# Designing an antibody Fv against cytochrome b-c1 complex subunit 6

The target is cytochrome b-c1 complex subunit 6 from Metastrongylidae: MPPKKDSKPKKESAEGGGDQLQQWRERCADKAADLKNILEECNERVRSRKKTGETCAQEMLDYVKKIDECAVKKAFAELR

The starting Fv, with each chain numbered sequentially: VH: DVKLQESGGGSVKLGGSLKLSCVVSGFTFSGLGESWVRQTPEKRLELVAVIFVTLNMEYYPDNVKGRFTISRDNAENTLYLQMSSLKSEDTALYYCARLDPDDKVMAYWGQGTSVTVSS VL: DIQLTQSPASLAVSLGQRATISCRASQSVIYRGRKLLHWYQHKPGQPPKLLIKYASTLASGVPARFSGSGSGTDFTLNIHPVEEEDTATYYCQHQLQLPFTFGGGTKLEIK

Backbone model:
Amino acid sequence: MPPKKDSKPKKESAEGGGDQLQQWRERCADKAADLKNILEECNERVRSRKKTGETCAQEMLDYVKKIDECAVKKAFAELR
Amino acid sequence: DVKLQESGGGSVKLGGSLKLSCVVSGFTFSGLGESWVRQTPEKRLELVAVIFVTLNMEYYPDNVKGRFTISRDNAENTLYLQMSSLKSEDTALYYCARLDPDDKVMAYWGQGTSVTVSS
Amino acid sequence: DIQLTQSPASLAVSLGQRATISCRASQSVIYRGRKLLHWYQHKPGQPPKLLIKYASTLASGVPARFSGSGSGTDFTLNIHPVEEEDTATYYCQHQLQLPFTFGGGTKLEIK
């Protein structure tokens, strides 16, 4: 099951100015472009099949992990 | 040293609502899944909600979809589970749990908060 | 959803003997060579505790008398020698796809 079944944005950011980690996540997304492509290919494969139990949970977790590794390092560097 | 502390459990009537909280201390930066897992009276463990903050996404299994909402307050470093239209099968001990950012395994769990749904 | 079937549902073992707990998945839980099957110990009044990750790797602080094996759809948790403190319910869990599901549990008692 793709994670975005509802198509509604999960969270409206009221704390955009104070949430530096989330801002760095957006900037770090480019560093994970290869993993994003793998996730998108998986999502296309799952959507194109008529009967599949396959989901893209692992591709999603790999993508998130890569983003967070970059973003956490950047956010901590700014606190110095 | 990561600590998770649930609160907000209690007794509620069928069809009622309840909001659970989970305060995280010791480690605050994770975009990997933060979740609620419940243990039923039959001792089954069931995932009931996951939030992936980095992707701004939630997941709910079918048996709670539309009734449960997971959310996060980053300023308070607190995870929530809003439960509504409660059924007797929602009676359980509710844990918050988090994936370890290094190995992505669900390794951090709180002590649990008890929810009883009575007629 | 992927179903995890544990056997036996309960098990009584003498101190010092071997406990063997089986977990069978309704489909393979292998992803790019990774065995996405984990084991937890759950004692009343405590949160579940991670014992074995990725089928066979001991979690930090877990005694060597716990071990895991298996691949594909069939996995095993072994406890040898069994000690008093091992009285608990044991669960397997997969993380191949959402929802991550747990086995029905195996209750271990010391006789």
């Amino acid at each position: 099951m793709p994670p975005k079944k509802d198509s509604k944005p999960k969270k409206e950011s009221a704390e955009g100015g104070g949430d530096q980690l989330q801002q760095w996540r957006e900037r770090c997304a480019d560093k994970a472009a290869d993993l994003k492509n793998i996730l998108e290919e998986c999502n296309e494969r799952v959507r194109s099949r008529k009967k599949t139990g396959e989901t893209c949970a692992q591709e999603m977790l790999d993508y998130v992990k890569k983003i967070d590794e970059c973003a956490v390092k950047k956010a901590f560097a700014e606190l110095r | 040293d990561v600590k998770l502390q649930e609160s907000g459990g209690g007794s509620v009537k069928l069809g009622g609502s309840l909001k659970l909280s989970c305060v995280v201390s010791g480690f605050t930066f994770s975009g990997l899944g933060e979740s609620w897992v419940r243990q039923t009276p039959e001792k089954r463990l069931e995932l009931v909600a996951v939030i992936f903050v980095t992707l701004n996404m939630e997941y709910y299994p079918d048996n709670v979809k539309g009734r449960f909402t997971i959310s996060r307050d980053n300023a308070e470093n607190t995870l929530y589970l809003q439960m509504s239209s409660l059924k007797s099968e929602d009676t359980a001990l509710y844990y918050c749990a988090r994936l370890d950012p290094d190995d992505k395994v669900m390794a951090y769990w709180g002590q649990g908060t008890s929810v009883t749904v009575s007629s | 959803d992927i179903q995890l079937t544990q056997s036996p549902a309960s098990l009584a073992v003498s101190l010092g003997q071997r406990a063997t707990i089986s977990c069978r998945a309704s489909q393979s839980v292998i992803y790019r060579g990774r065995k996405l099957l984990h084991w937890y110990q759950h004692k009343p009044g405590q949160p579940p505790k991670l014992l074995i990750k990725y089928a066979s790797t001991l979690a930090s602080g877990v005694p060597a008398r716990f071990s895991g094996s298996g691949s594909g759809t069939d996995f095993t948790l072994n406890i040898h020698p069994v000690e008093e403190e091992d009285t608990a319910t044991y669960y397997c869990q997969h993380q191949l796809q959402l929802p991550f599901t747990f086995g029905g549990g195996t209750k271990l008692e010391i006789k």

Every structure and binding outcome here is a computed prediction, not a measurement.

## 1. Heavy-chain G31→S

Heavy-chain G31 hydrogen-bonds through its backbone to target D68. If we introduce serine, should we expect the binder to improve?

No, expect no meaningful change. Serine only grazes target R25 and D68, and the backbone bond is gone, so the added hydroxyl seems to find no useful partner. The starting design stays.

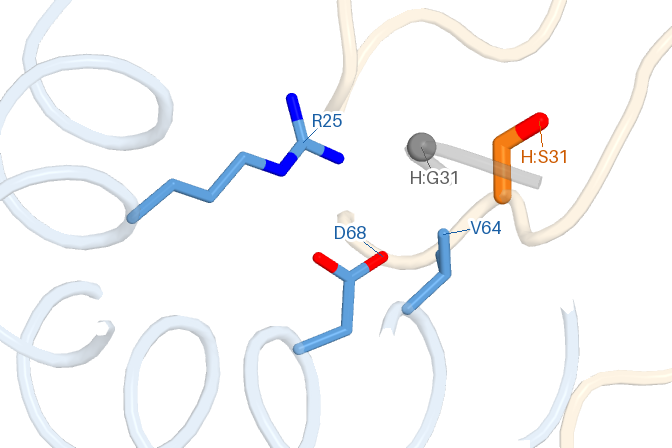
Heavy-chain G31→S beside target R25, V64 and D68, with the old residue gray, the new orange and the target blue. Here and below, any dashes link polar atoms that lie close in one sampled model; only those that persist from model to model count as bonds in the text.

## 2. Heavy-chain F52→Y + light-chain L96→R

Heavy-chain F52 rests against target M60 and L61, while light-chain L96 skims target T55, A57 and Q58. What's the binding verdict on tyrosine and arginine here?

Unfavorable: weaker predicted binding. Tyrosine keeps the same partners, arginine only brushes target Q58, and light-chain L98 settles against target T55. A hydroxyl may be unwelcome on the nonpolar patch, though either mutation could be responsible.

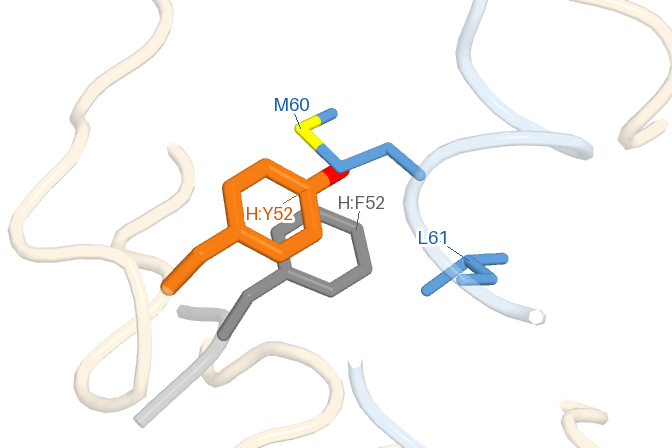
Heavy-chain F52→Y with target M60 and L61.

## 3. Light-chain Y31→F + L98→I

Light-chain Y31 lies against target Q58 and E59 and hydrogen-bonds to the latter. Light-chain L98 lightly touches target T55, A57 and M60. What is the expected affinity change for this variant?

A decrease. Isoleucine gains a backbone bond to target T55 and contact with A57, but phenylalanine, while keeping the ring contacts, cannot bond to target E59. The missing hydroxyl is a plausible cause, though it is not tested alone.

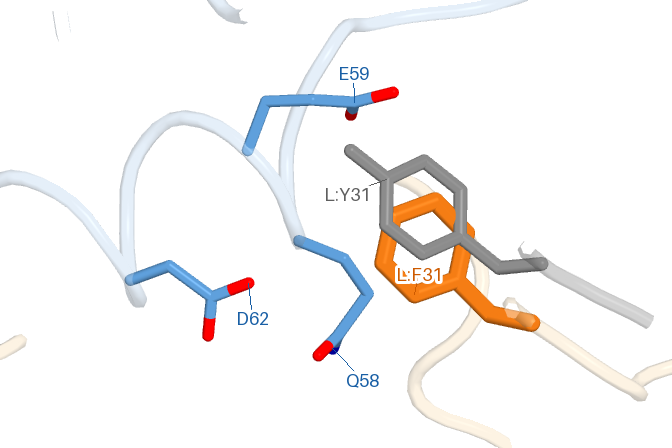
Light-chain Y31→F with target Q58, E59 and D62.

## 4. Heavy-chain L55→W + light-chain F100→Y

Heavy-chain L55 nestles among target M60, Y63 and V64, and light-chain F100 just reaches target A57 and L61. What consequence does enlarging both have for binding?

Predicted binding becomes much weaker. The binder cannot be placed reliably, leaving no contacts to interpret. Tryptophan may be too bulky, or the tyrosine hydroxyl may sit poorly near nonpolar residues.

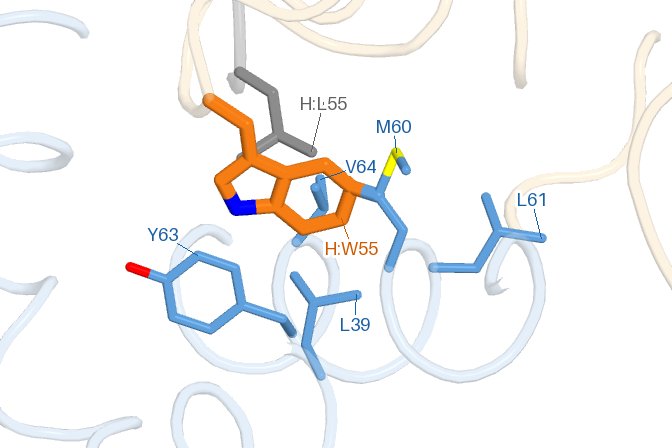
Heavy-chain L55→W with target M60, L61, Y63 and V64.

## 5. Light-chain L96→Q + F100→Y

Light-chain L96 makes glancing contact with target T55, A57 and Q58, as light-chain F100 does with target A57 and L61. Should we expect these more polar replacements to improve the binder?

No, expect a steep decline. Again no dependable binding arrangement emerges. Sharing F100→Y with the previous variant makes that mutation a suspect, without proving it responsible.

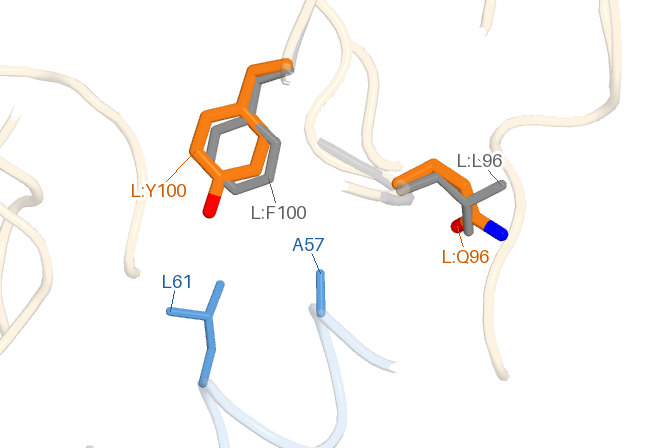
Light-chain L96→Q + F100→Y, overlaid on the earlier design's pose, with target A57 and L61.

## 6. Light-chain Q95→D

Light-chain Q95 makes a backbone hydrogen bond to target Q58. What's the verdict on aspartate?

Indifferent: no real change is predicted. The bond survives, probably because it does not depend on the side chain, although heavy-chain D102 loses its backbone bond to target K65. The starting design remains the best so far.

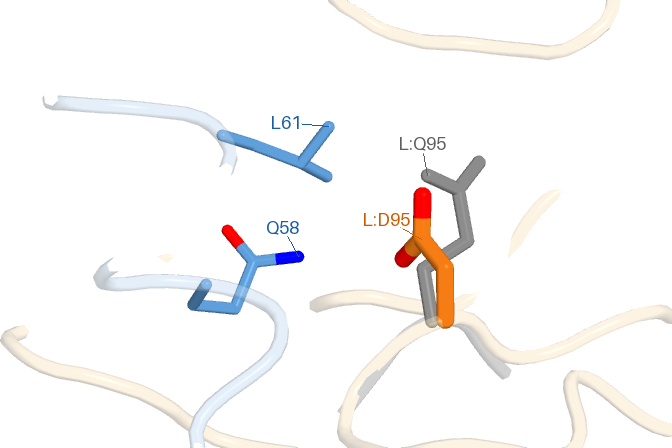
Light-chain Q95→D with target Q58 and L61.

## 7. Heavy-chain L32→I + L55→I

Heavy-chain L32 contacts target L61, V64 and K65, and heavy-chain L55 contacts target M60, Y63 and V64. What affinity change is expected with isoleucine at both?

An increase, and both mutations are carried forward. Heavy-chain I32 trades target L61 for D68, heavy-chain I55 keeps its partners, and heavy-chain T54 now also presses against target D68. Branching closer to the backbone may fit this helix better while preserving hydrophobic character. The two contributions cannot be separated.

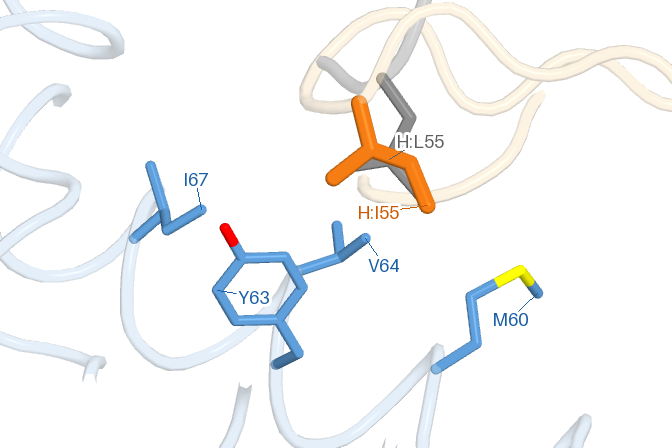
Heavy-chain L55→I with target M60, Y63, V64 and I67.

## 8. Heavy-chain T54→Y

Heavy-chain T54 fits against target R25, V64, I67 and D68, hydrogen-bonding to R25 and D68. What consequence does tyrosine have for binding?

Essentially none is predicted, so threonine stays. Tyrosine retains the bond to target D68 and spreads over L21, W24, I67, D68 and A71. Nearby, heavy-chain F29 reaches target A75 and heavy-chain P101 gains a backbone bond to target K65. These gains may merely offset the lost grip on target R25 and V64.

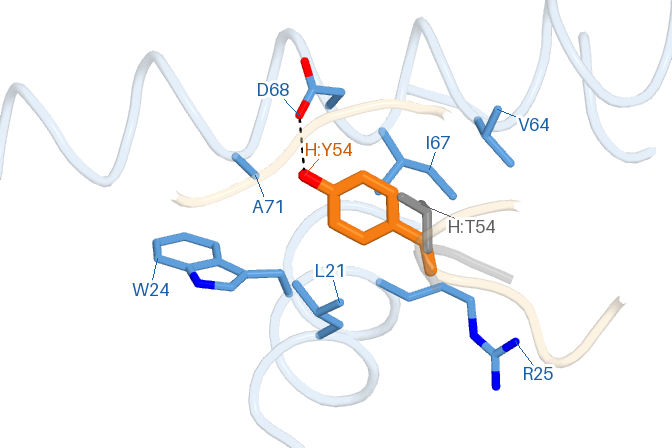
Heavy-chain T54→Y with target L21, W24, R25, I67, D68 and A71.

## 9. Heavy-chain P101→L

Heavy-chain P101, in CDR-H3, hardly reaches target K65. If we introduce leucine, should we expect the binder to improve?

Yes, improvement is expected, and leucine is kept. It lies along target K65 and D68 and makes a backbone hydrogen bond to K65. Leucine probably helps by reaching farther across the helix, and removing proline's ring may let the loop adjust.

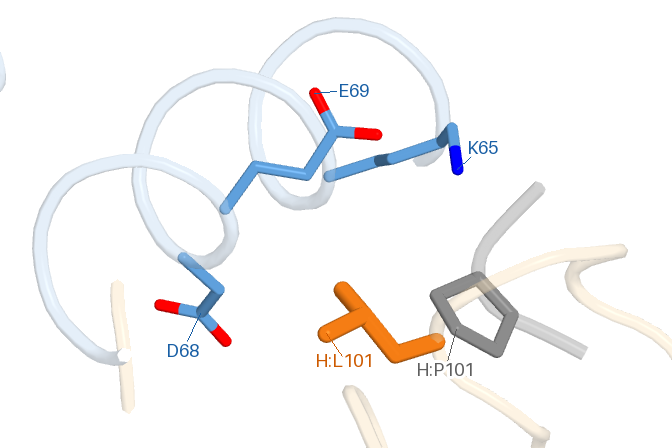
Heavy-chain P101→L with target K65, D68 and E69.

## 10. Light-chain L36→V

Light-chain L36, in CDR-L1, leans on target Q58. What's the binding verdict on valine?

Favorable: stronger predicted binding, making this the best design so far. Valine still contacts target Q58, and light-chain R34 gains a hydrogen bond to that glutamine. The shorter side chain may leave room for its neighbor to engage.

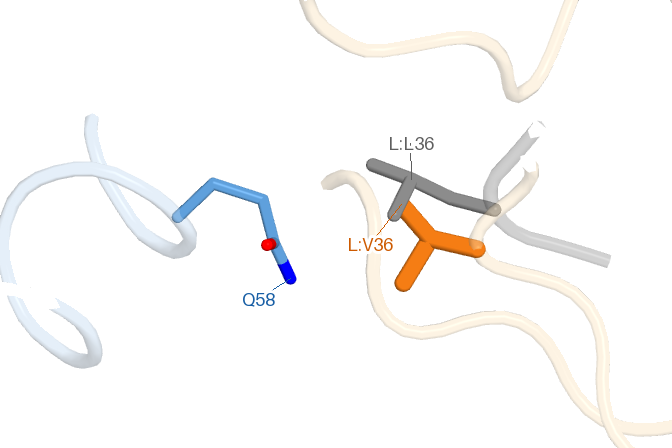
Light-chain L36→V with target Q58.

## 11. Heavy-chain K104→W

Heavy-chain K104 runs alongside target L61 and K65 and forms a salt bridge with D62. What is the expected affinity change with tryptophan?

A large decrease. Tryptophan touches target L61, V64 and K65, but the salt bridge disappears and the binder shifts. Heavy-chain I32 loses target V64 and heavy-chain L101 loses target K65, although heavy-chain V53 gains a backbone bond to target Q22. The bulky ring likely displaces its neighbors.

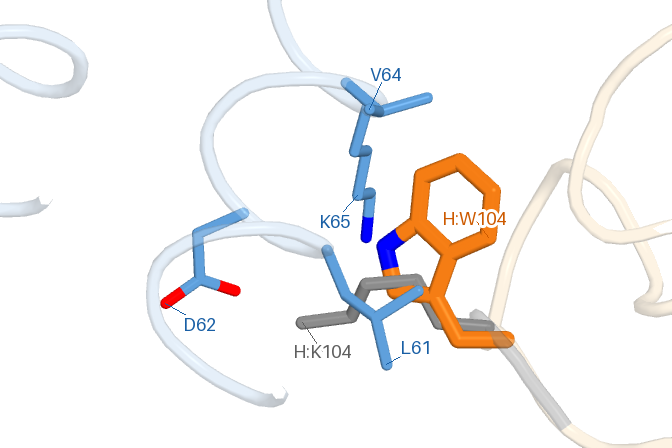
Heavy-chain K104→W with target L61, D62, V64 and K65.

## 12. Light-chain L98→Q

In the best design so far, light-chain L98 makes a backbone hydrogen bond to target T55. What does glutamine do to binding?

Predicted binding is about the same, and leucine stays. The bond persists, and light-chain F100 closes in on target A57. A contact made through the backbone can presumably tolerate this similarly sized side chain.

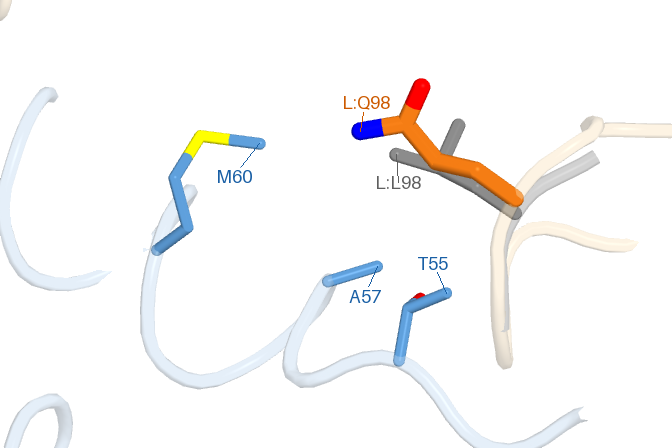
Light-chain L98→Q with target T55, A57 and M60.

## 13. Heavy-chain I32→A + light-chain R34→D

Heavy-chain I32 sits against target V64 and D68. Light-chain R34 hydrogen-bonds to target Q58 and forms a salt bridge with D62. Should we expect alanine and aspartate to improve the binder?

No, expect a decline. Alanine makes only faint contact and aspartate holds none consistently. Heavy-chain S30 gains bonds to target R25, but heavy-chain L101 loses its bond to target K65 and its contact with E69. Reduced packing and a negative charge near target D62 could both contribute.

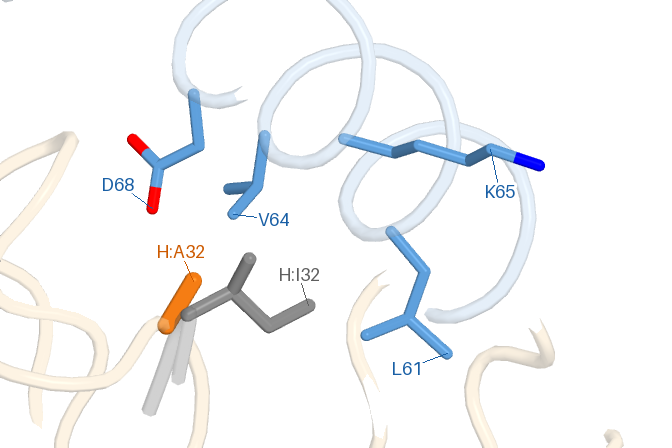
Heavy-chain I32→A with target L61, V64, K65 and D68.

## 14. Light-chain R34→T + Q95→Y

Light-chain R34 engages target Q58 and D62, and the backbone of light-chain Q95 bonds to target Q58. What's the verdict on this pair of mutations?

Unfavorable: weaker modelled binding. Tyrosine preserves the backbone bond, but threonine has no lasting target contact. The binder shifts, heavy-chain L101 loses much of its earlier hold, and heavy-chain D102 approaches the like-charged target E69. Removing the arginine, common to this variant and the previous one, is a likely cost.

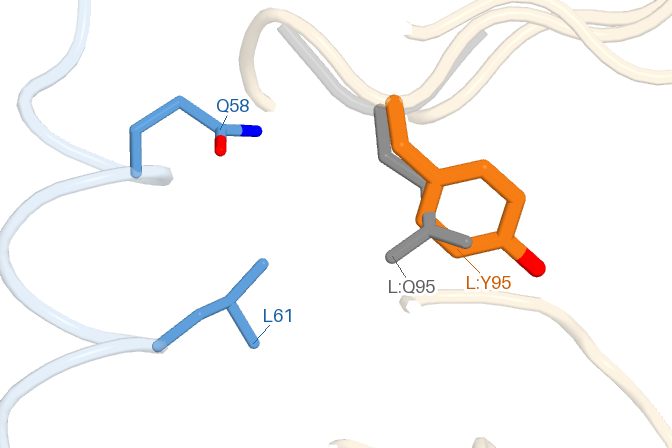
Light-chain Q95→Y with target Q58 and L61.

## 15. Heavy-chain D102→E + K104→Q

Heavy-chain D102 bonds through its backbone to target K65, while heavy-chain K104 touches target L61 and K65 and pairs with D62. What affinity change is expected for this variant?

None to speak of, so neither mutation is kept. Glutamate retains the backbone bond. Glutamine keeps lysine's packing and replaces the salt bridge with a hydrogen bond to the backbone of target L61. Heavy-chain L101 and light-chain Q97 lose their bonds to target K65 and G53, respectively. Set beside the tryptophan variant, this suggests that a slender shape matters more than charge at heavy-chain 104.

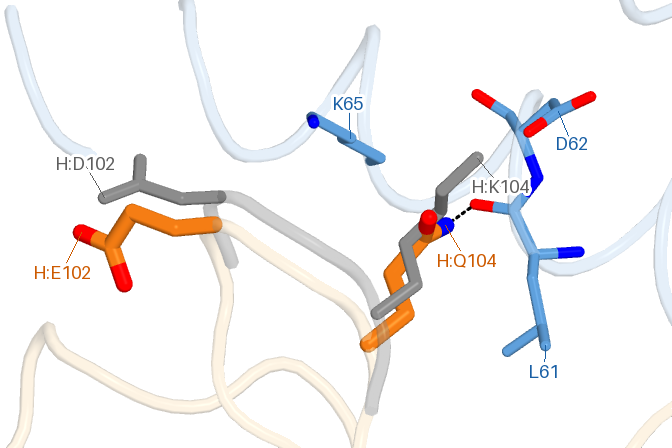
Heavy-chain D102→E + K104→Q with target L61, D62 and K65.

## 16. Heavy-chain L101→F + light-chain L96→Y

Heavy-chain L101 covers target K65, D68 and E69, with a backbone bond to K65. Light-chain L96 skirts target T55, A57 and Q58. What consequence do aromatic rings here have?

Predicted binding becomes weaker. Phenylalanine covers the same residues without the backbone bond, tyrosine stays peripheral, and heavy-chain I32 loses target D68. The added bulk may disturb the fit despite new contacts elsewhere, but which ring is responsible is unclear.

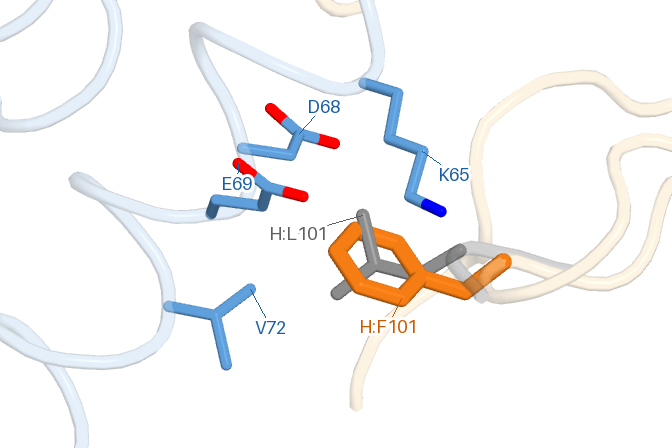
Heavy-chain L101→F with target K65, D68, E69 and V72.

## 17. Heavy-chain T54→L

Heavy-chain T54 combines hydrogen bonds to target R25 and D68 with nonpolar contact at V64 and I67. If we introduce leucine, should we expect improvement?

No, expect a decline. Leucine still touches target R25, V64 and I67, but the hydrogen bonds vanish and heavy-chain I32 parts from target D68. Since tyrosine keeps the bond to target D68 and is tolerated, a hydroxyl that reaches this aspartate appears important.

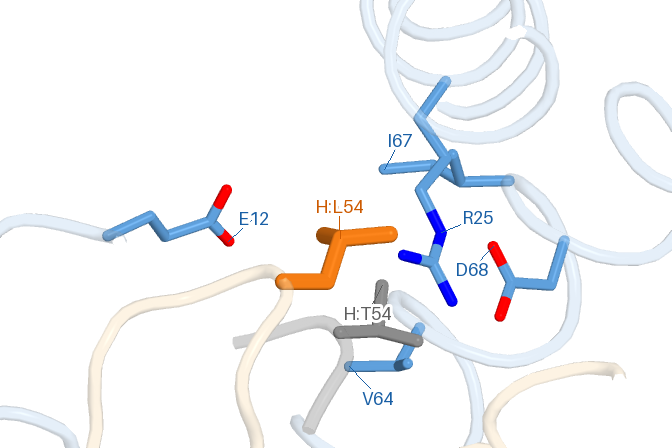
Heavy-chain T54→L with target R25, V64, I67 and D68.

## 18. Heavy-chain L101→G + light-chain L98→F

Heavy-chain L101 spans target K65, D68 and E69, and the backbone of light-chain L98 bonds to target T55. What's the binding verdict on glycine and phenylalanine?

Unfavorable: weaker predicted binding. Phenylalanine keeps the bond and adds contact with target T55, A57 and M60. Glycine, however, scarcely meets target K65, and heavy-chain T54 no longer fits snugly against target D68. The heavy-chain losses probably outweigh whatever the ring adds.

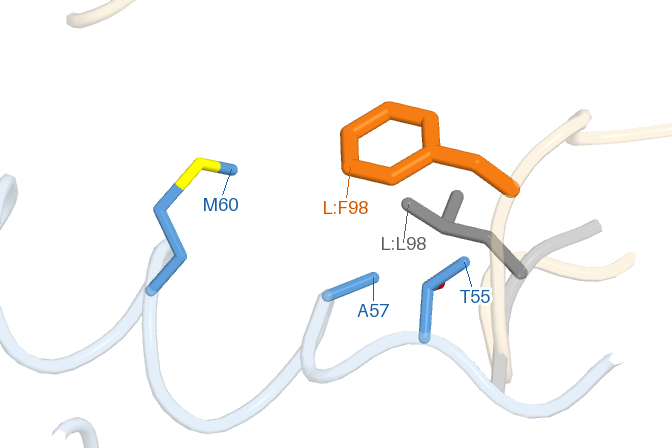
Light-chain L98→F with target T55, A57 and M60.

## Which design is best overall?

The design carrying heavy-chain L32→I + L55→I + P101→L and light-chain L36→V is predicted to bind far better than the start, with a confidently modelled interface.

Its sequence: VH: DVKLQESGGGSVKLGGSLKLSCVVSGFTFSGIGESWVRQTPEKRLELVAVIFVTINMEYYPDNVKGRFTISRDNAENTLYLQMSSLKSEDTALYYCARLDLDDKVMAYWGQGTSVTVSS VL: DIQLTQSPASLAVSLGQRATISCRASQSVIYRGRKVLHWYQHKPGQPPKLLIKYASTLASGVPARFSGSGSGTDFTLNIHPVEEEDTATYYCQHQLQLPFTFGGGTKLEIK

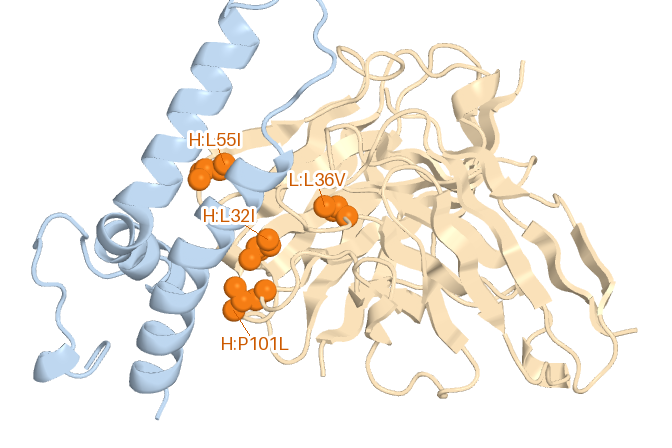
The final complex, with the target pale blue, the binder pale orange and the mutated side chains as orange spheres.

## What does this target want from a binder?

The predictions favor hydrophobic side chains along the target helix from M60 to E69. Heavy-chain F52, I55 and M57 gather around target M60, while the medium-sized heavy-chain I32 and L101 together cover target V64, K65, D68 and E69. Farther along, the rings of heavy-chain F27 and F29 meet target L21, V72, A75 and F76.

They also favor well-placed polar groups: a hydroxyl at heavy-chain 54 for target D68, tyrosine at light-chain 31 for target E59, and arginine at light-chain 34 for target Q58 and D62, with a compact valine at light-chain 36. Heavy-chain 104 suits a long, slim side chain such as lysine or glutamine. Light-chain 95 and 98 and heavy-chain 102 bond through their backbones and accept some substitution.

The predictions disfavor tryptophan at heavy-chain 104 and leucine at heavy-chain 54. With less certainty, because the mutations come in pairs, they also argue against tryptophan at heavy-chain 55, tyrosine at heavy-chain 52 or light-chain 100, removing light-chain R34, shrinking heavy-chain I32, and making heavy-chain L101 either tiny or aromatic.